Client: This site on the Hpt domain-containing protein from Calditrichota bacterium mixes acidic side chains with exposed hydrocarbon. How can a minibinder cover the greasy parts without stranding charges away from water?

The target is: MKNDVLNEAELRERLDNDMTLLAELAAIFREDYPPLLAKIGNAIARRDGPALQESAHTLKGAVANFYAPLAVAAAGKLEYSGKISDFSSAGEDYARLQSCIEQVQIALARLLAE

The starting binder is: DEAVEFFKSLSPKEQREVLRALIALYKIARERERELEEQGEKDPELVQAVEEIREEAYSLIQPFLRAR

In silico complex, binder last:
């Protein structure tokens, strides 16, 4: 369950336990994800499939950088919804994505405080 | 992707060094964007160039991290 939010072992291995580097990457993500979430929300509100696909794809890549499979899956679901222009579950999926990202942020904050 | 294949050809040490350089470039460009916004800079070519540098640095960070 905890590794599904963010896999600490894989993240540490990738960065060779360089916690300064992790902090820098986390800071970049903290600045960048809110605009990406806003773009996703706006695309859903406008029912703009291509915009949803593109913005969700970008966020999926960003959360994949932290080995966060639940967040990756949540972004991927919205990316696919955009690809096929199926908005039937988009509101629930967007809320799920926001929750997953909040959990990633909590995990990153705890990891960096250690 | 050609950037991904290049990054995979580097040693782990070299990969981290390139990542640090991309992060530094991103931070410099981001800070310059903030300065231009605070100054009310209206030269569209200058604003665009700084935005492009930041976006390019960020886009290279993402595939680099996945290129293991």
């Amino acid at each position: 369950m905890k590794n599904d939010v963010l896999n600490e072992a894989e993240l540490r291995e990738r960065l060779d336990n360089d916690m300064t580097l992790l902090a820098e990457l986390a800071a970049i993500f903290r600045e960048d994800y809110p605009p990406l979430l806003a773009k996703i929300g706006n695309a859903i509100a406008r029912r703009d499939g291509p915009a949803l696909q593109e913005s969700a794809h970008t966020l999926k890549g960003a959360v994949a950088n932290f080995y966060a499979p639940l967040a990756v899956a949540a972004a991927g679901k919205l990316e696919y919804s955009g690809k096929i222009s199926d908005f039937s579950s988009a509101g629930e999926d967007y809320a799920r994505l926001q929750s997953c990202i909040e959990q990633v942020q909590i995990a990153l904050a705890r990891l960096l405080a250690e | 992707d050609e950037a991904v294949e290049f990054f995979k050809s580097l040693s782990p040490k070299e990969q981290r060094e390139v990542l640090r350089a991309l992060i530094a470039l991103y931070k410099i460009a981001r800070e310059r964007e903030r300065e231009l916004e605070e100054q009310g800079e209206k030269d569209p070519e200058l604003v665009q160039a700084v935005e492009e540098i930041r976006e390019e640095a960020y886009s290279l960070i993402q595939p680099f991290l996945r290129a293991r």

Consultant: It begins without a reliably predicted placement. Every structure and outcome here is computed, not measured. Each step makes substitutions in the incumbent, the best binder so far.

Client: Is the p.Tyr26Trp, p.Lys27Tyr, p.Leu65Gln variant a weaker or stronger partner?

Consultant: Weaker, by prediction. Neither version docks convincingly, so contacts cannot explain it. The starting binder stays.

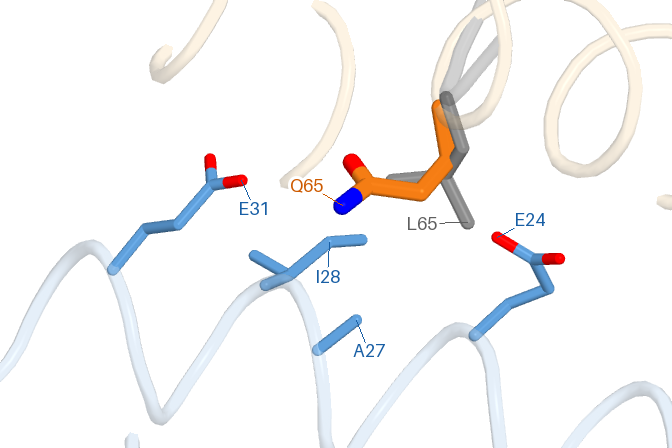
p.Leu65Gln near target Glu24, Ile28 and Glu31, with the old binder overlaid on the new pose, the old side chain gray, the new orange and target residues blue. Only one of the repeated predictions is pictured each time, with dashes for its possible hydrogen bonds; some don't hold up in repeat predictions, and the text doesn't count them.

Client: With p.Arg16Lys, p.Gln62Thr and p.Arg66Leu, is the complex more or less stable?

Consultant: More stable, as modelled, and a definite pose emerges. On helix 2, Lys16 forms salt bridges with target Asp16 and Asp18. On helix 3, Thr62 hydrogen-bonds to target Asn65, while Leu66 rests against target Ala64 and Tyr67. All three carry forward, their individual contributions unresolved.

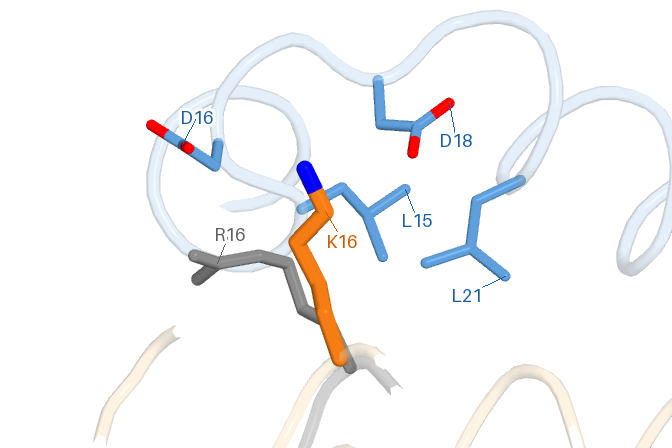
p.Arg16Lys beside target Asp16 and Asp18.

Client: Does p.Tyr58Met weaken binding?

Consultant: No, it is predicted to strengthen it, and is kept. Either side chain only grazes target Ile28 and Asn65. Flexible methionine may let the helices settle differently: binder Arg20 replaces Lys27 as the partner of target Glu24, and binder Phe7 reaches target Arg14.

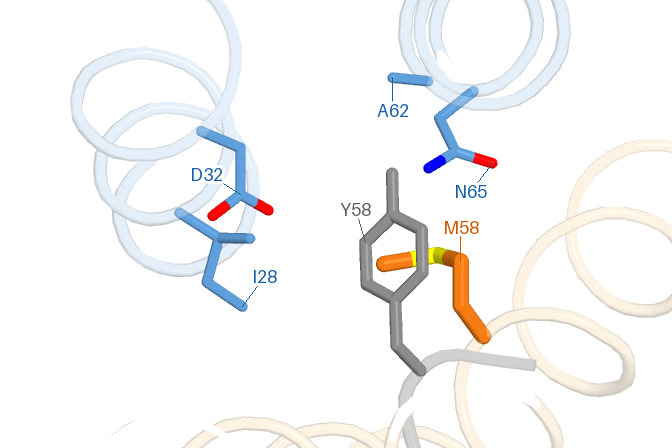
p.Tyr58Met near target Ile28 and Asn65.

Client: Do p.Lys16Tyr, p.Leu65Val and p.Ala67Leu make a weaker or stronger partner?

Consultant: Far weaker, in the prediction, with no dependable pose. Tyrosine cannot replace Lys16's charge at the target aspartates, valine shortens a side chain touching target Leu25, and leucine enlarges a loop residue whose backbone bonds to target Arg14. Any could contribute.

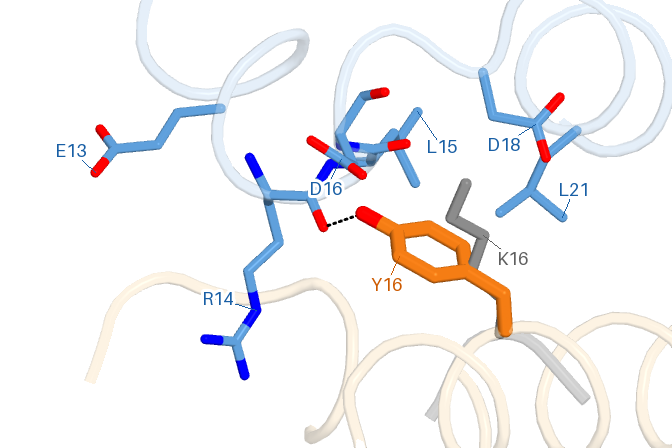
p.Lys16Tyr with target Asp16, Asp18 and Leu21.

Client: With p.Leu65Val alone, is the complex more or less stable?

Consultant: Much less stable, as computed. The backbone hydrogen bonds to target Arg14 and Tyr67 survive, but contact with target Leu25 goes. Valine is probably too short.

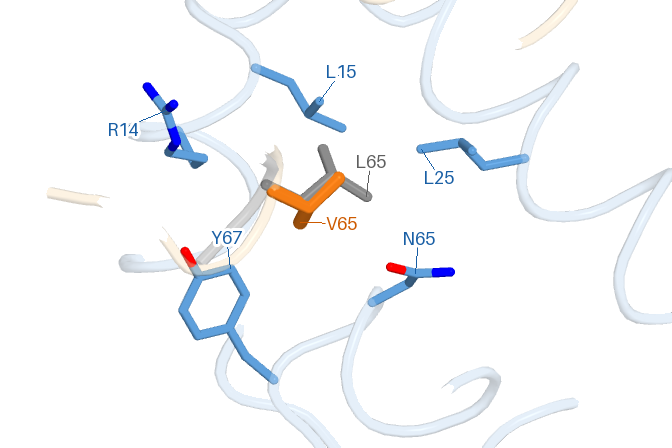
p.Leu65Val among target Arg14, Leu25, Asn65 and Tyr67.

Client: Does p.Tyr26Glu weaken binding?

Consultant: Yes, sharply, by prediction, and the pose becomes uncertain. The tyrosine lies against target Ile28 and hydrogen-bonds to target Asp32. Glutamate gives up the ring and presumably meets repulsion from that acid.

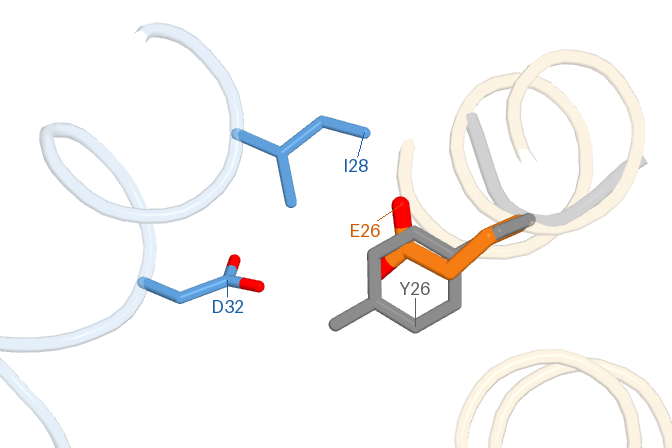
p.Tyr26Glu, overlaid on the earlier design's pose, near target Ile28 and Asp32.

Client: Is the p.Gln15Tyr, p.Arg20Leu, p.Arg30Leu variant a weaker or stronger partner?

Consultant: Far weaker, the model suggests, with no clear placement. In the incumbent, Gln15 hydrogen-bonds to target Arg14, Arg20 pairs with target Asp18 and Glu24, and Arg30 with target Glu31 and Asp32. Leaving those acids unpartnered is a plausible cause, though no substitution is isolated.

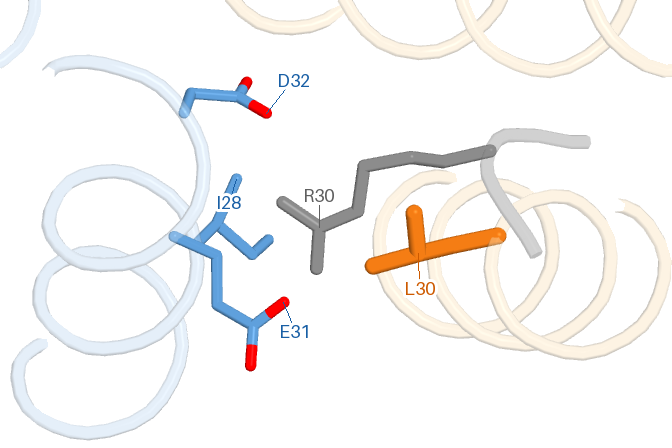
p.Arg30Leu beside target Ile28, Glu31 and Asp32.

Client: With p.Arg20Lys, is the complex more or less stable?

Consultant: Less stable, as modelled. Lysine keeps the salt bridge to target Asp18 but loses target Glu24 and Leu21. Arginine's longer reach and broad charged tip seem to offer more than charge alone.

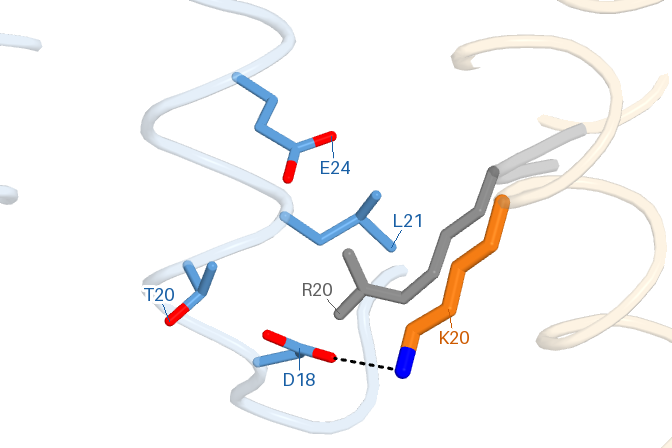
p.Arg20Lys near target Asp18, Leu21 and Glu24.

Client: Does p.Thr62Ile weaken binding?

Consultant: Yes, a large loss is predicted, with no trustworthy pose. Isoleucine branches like threonine but is bulkier and lacks the hydroxyl, so it probably forfeits the hydrogen bond to target Asn65.

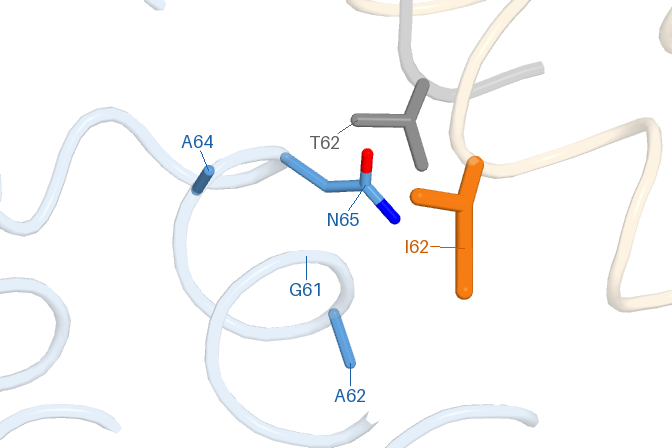
p.Thr62Ile beside target Ala64 and Asn65.

Client: Do p.Pro12Arg and p.Arg54His make a weaker or stronger partner?

Consultant: Far stronger, by prediction, and both carry forward. Neither old residue holds a lasting target contact. Arg12, on helix 2, bonds to the backbone of target Arg14 and pairs with target Asp16. His54, on helix 3, touches and hydrogen-bonds to target Asp32. Either new anchor could be responsible. Binder Lys27 also takes target Glu24 back from Arg20, and binder Ile61 meets target Leu25.

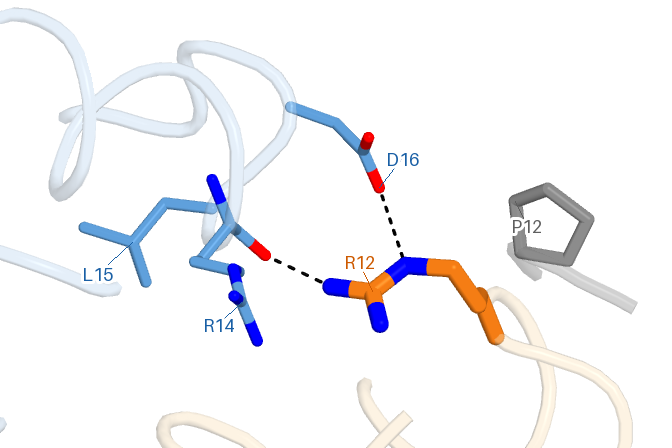
p.Pro12Arg near target Arg14 and Asp16.

Client: With p.Arg12Lys, p.Tyr26Ala and p.Lys27His, is the complex more or less stable?

Consultant: Less stable, as computed. Lys12 holds none of the arginine's contacts, Ala26 lacks the hydrogen bond tyrosine now makes to target Glu31, and His27 trades the salt bridge with target Glu24 for contact with target Ile28. These polar losses probably add up.

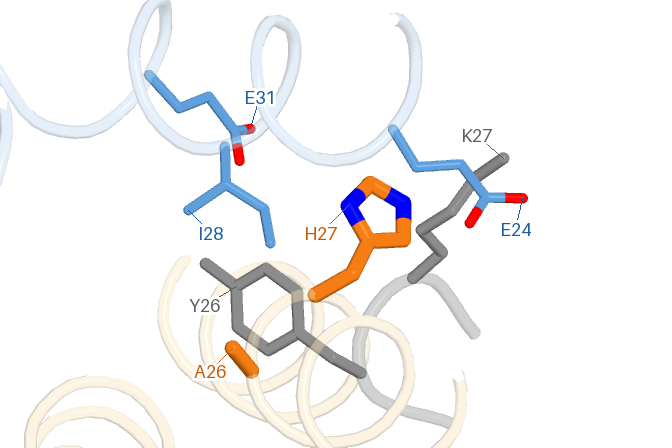
p.Lys27His and p.Tyr26Ala near target Glu24, Ile28 and Glu31.

Client: Do p.Arg12Lys, p.His54Arg and p.Leu66Gln weaken binding?

Consultant: Yes, according to the prediction. Lys12 again finds no lasting partner, Arg54 lets go of target Asp32, and Gln66 only brushes target Arg14 and Tyr67, where leucine sits against Ala64 and Tyr67. The blame cannot be divided.

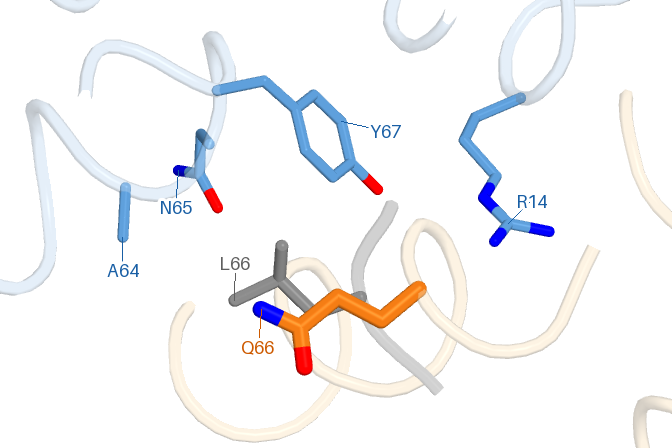
p.Leu66Gln near target Arg14, Ala64 and Tyr67.

Client: Is the p.Ile61Tyr, p.Phe64Val, p.Leu66Phe variant a weaker or stronger partner?

Consultant: Much weaker, as modelled. Tyr61 keeps target Leu25 and adds a hydrogen bond to the backbone of target Asn65. However, Val64 loses target Leu21, Phe66 loses target Tyr67, and binder Leu65 leaves target Leu25. Disrupted packing seemingly outweighs the new bond.

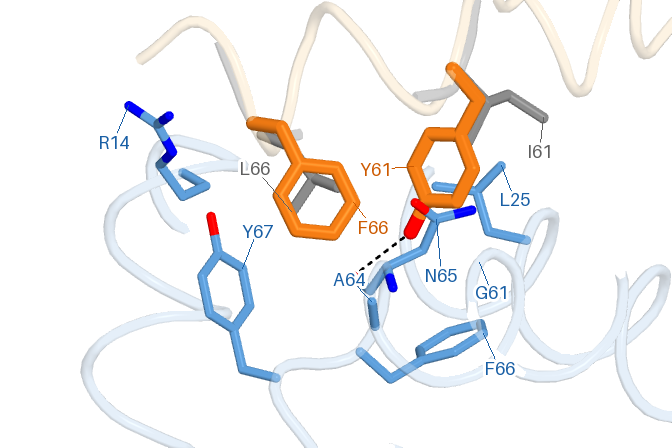
p.Ile61Tyr and p.Leu66Phe near target Leu25, Ala64, Asn65 and Tyr67.

Client: With p.Leu65Met, is the complex more or less stable?

Consultant: More stable, by prediction, so it joins the incumbent. Methionine retains leucine's contacts with target Leu15, Leu25 and Asn65 and also reaches target Arg14, to which the backbones of binder Met65 and Ala67 now hydrogen-bond. A long, unbranched side chain appears to fit this hollow better.

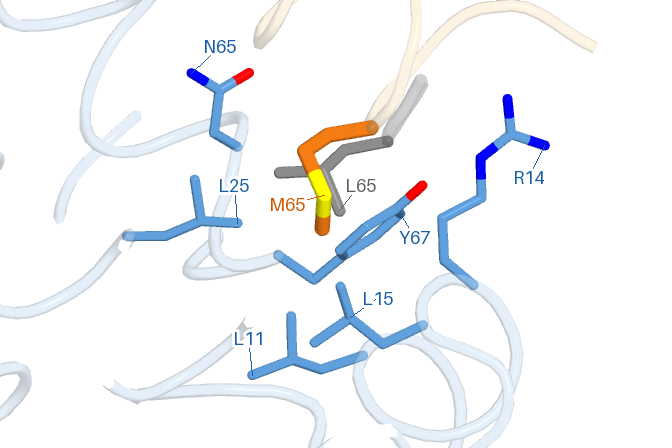
p.Leu65Met among target Arg14, Leu15, Leu25 and Asn65.

Client: Does p.Phe64Tyr weaken binding?

Consultant: No, predicted binding is about unchanged, and the incumbent stays. Both rings lie against target Leu21, with the same backbone bond to target Arg14. The added hydroxyl finds no evident partner.

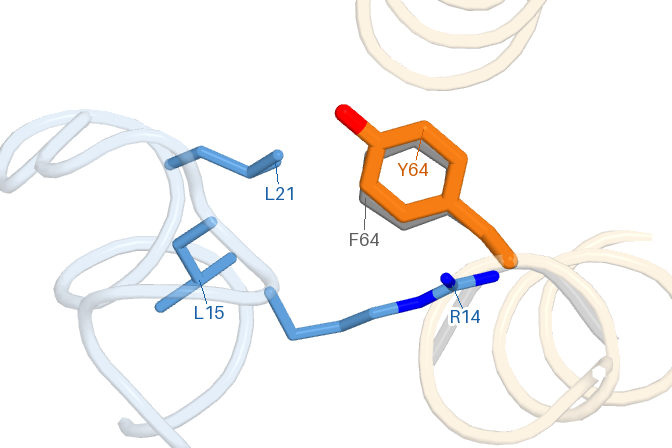
p.Phe64Tyr near target Arg14 and Leu21.

Client: Is the p.Met65Val variant a weaker or stronger partner?

Consultant: Weaker, as computed. Valine keeps target Asn65 and the backbone bond to target Tyr67, but loses target Arg14, Leu15 and Leu25. Again it looks too short.

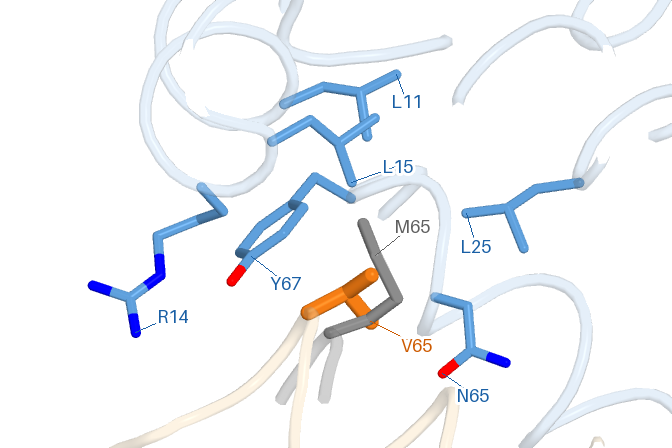
p.Met65Val among target Arg14, Leu15, Leu25 and Asn65.

Client: With p.His54Arg and p.Leu66Gln, is the complex more or less stable?

Consultant: Less stable, in the model, even with binder Arg12 retained. Arg54 again misses target Asp32, so opposite charge alone does not ensure a contact. Gln66 bonds to the backbone of target Ala64 but gives up leucine's packing there and against target Tyr67. Either loss might explain it.

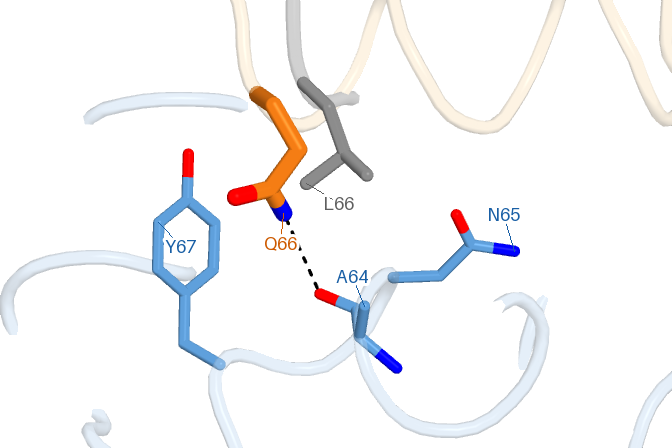
p.Leu66Gln beside target Ala64 and Tyr67.

Client: Do p.Met65Leu and p.Arg68Phe weaken binding?

Consultant: Yes, greatly, by prediction. The terminal Phe68 settles against target Arg14 and Leu15, where arginine only skims Arg14. Binder Leu65 lacks methionine's contacts with both, and its backbone bonds to target Arg14 and Tyr67. Leucine is already the poorer option, and the ring may compete for the same surface.

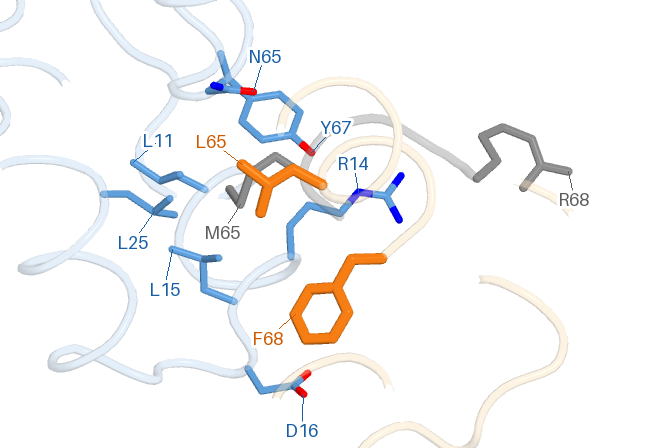
p.Met65Leu and p.Arg68Phe near target Arg14, Leu15 and Tyr67.

Client: Which design comes out best?

Consultant: The one carrying p.Pro12Arg, p.Arg16Lys, p.Arg54His, p.Tyr58Met, p.Gln62Thr, p.Leu65Met and p.Arg66Leu. It has a confidently modelled interface and is predicted to bind far better than the start.

Its sequence is: DEAVEFFKSLSRKEQKEVLRALIALYKIARERERELEEQGEKDPELVQAVEEIHEEAMSLITPFMLAR

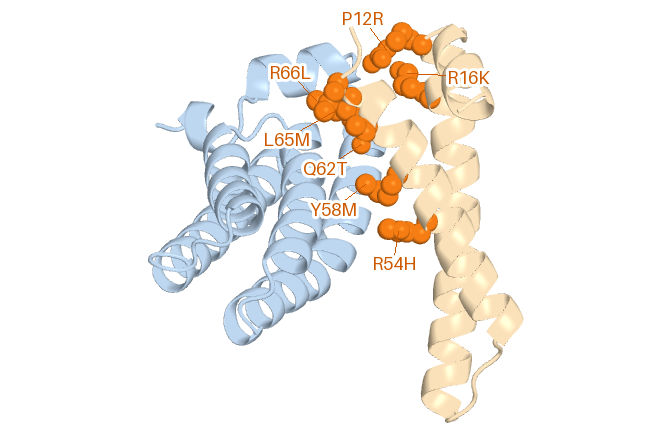
The final complex, with the target pale blue, the binder pale orange and side chains that differ from the start as orange spheres.

Client: So what does this target want from a binder?

Consultant: The predictions favor positive side chains along binder helix 2: Lys16 and Arg20 at target Asp18, and Lys27 at target Glu24. Binder Arg12 bonds to the backbone of target Arg14, despite the nearby like charge. Hydrogen-bonding groups suit the other polar spots: binder Tyr26 at target Glu31, His54 at target Asp32, and Thr62 at target Asn65.

For the hydrophobic patch, they favor binder Ile23 against target Ile28, Ile61 against target Leu25, an aromatic ring at 64 against target Leu21, and Leu66 against target Ala64 and Tyr67. Binder Met65 spans target Leu15 and Leu25, while the nearby binder backbone holds target Arg14 and Tyr67.

The clearest things to avoid, from single substitutions in the binder, are valine at 65, glutamate at 26, isoleucine at 62 and lysine at 20. Less certainly, since these changes come in groups, the predictions disfavor stripping positive charge from helix 2, restoring arginine at 54, shrinking the ring at 64 or replacing Leu66.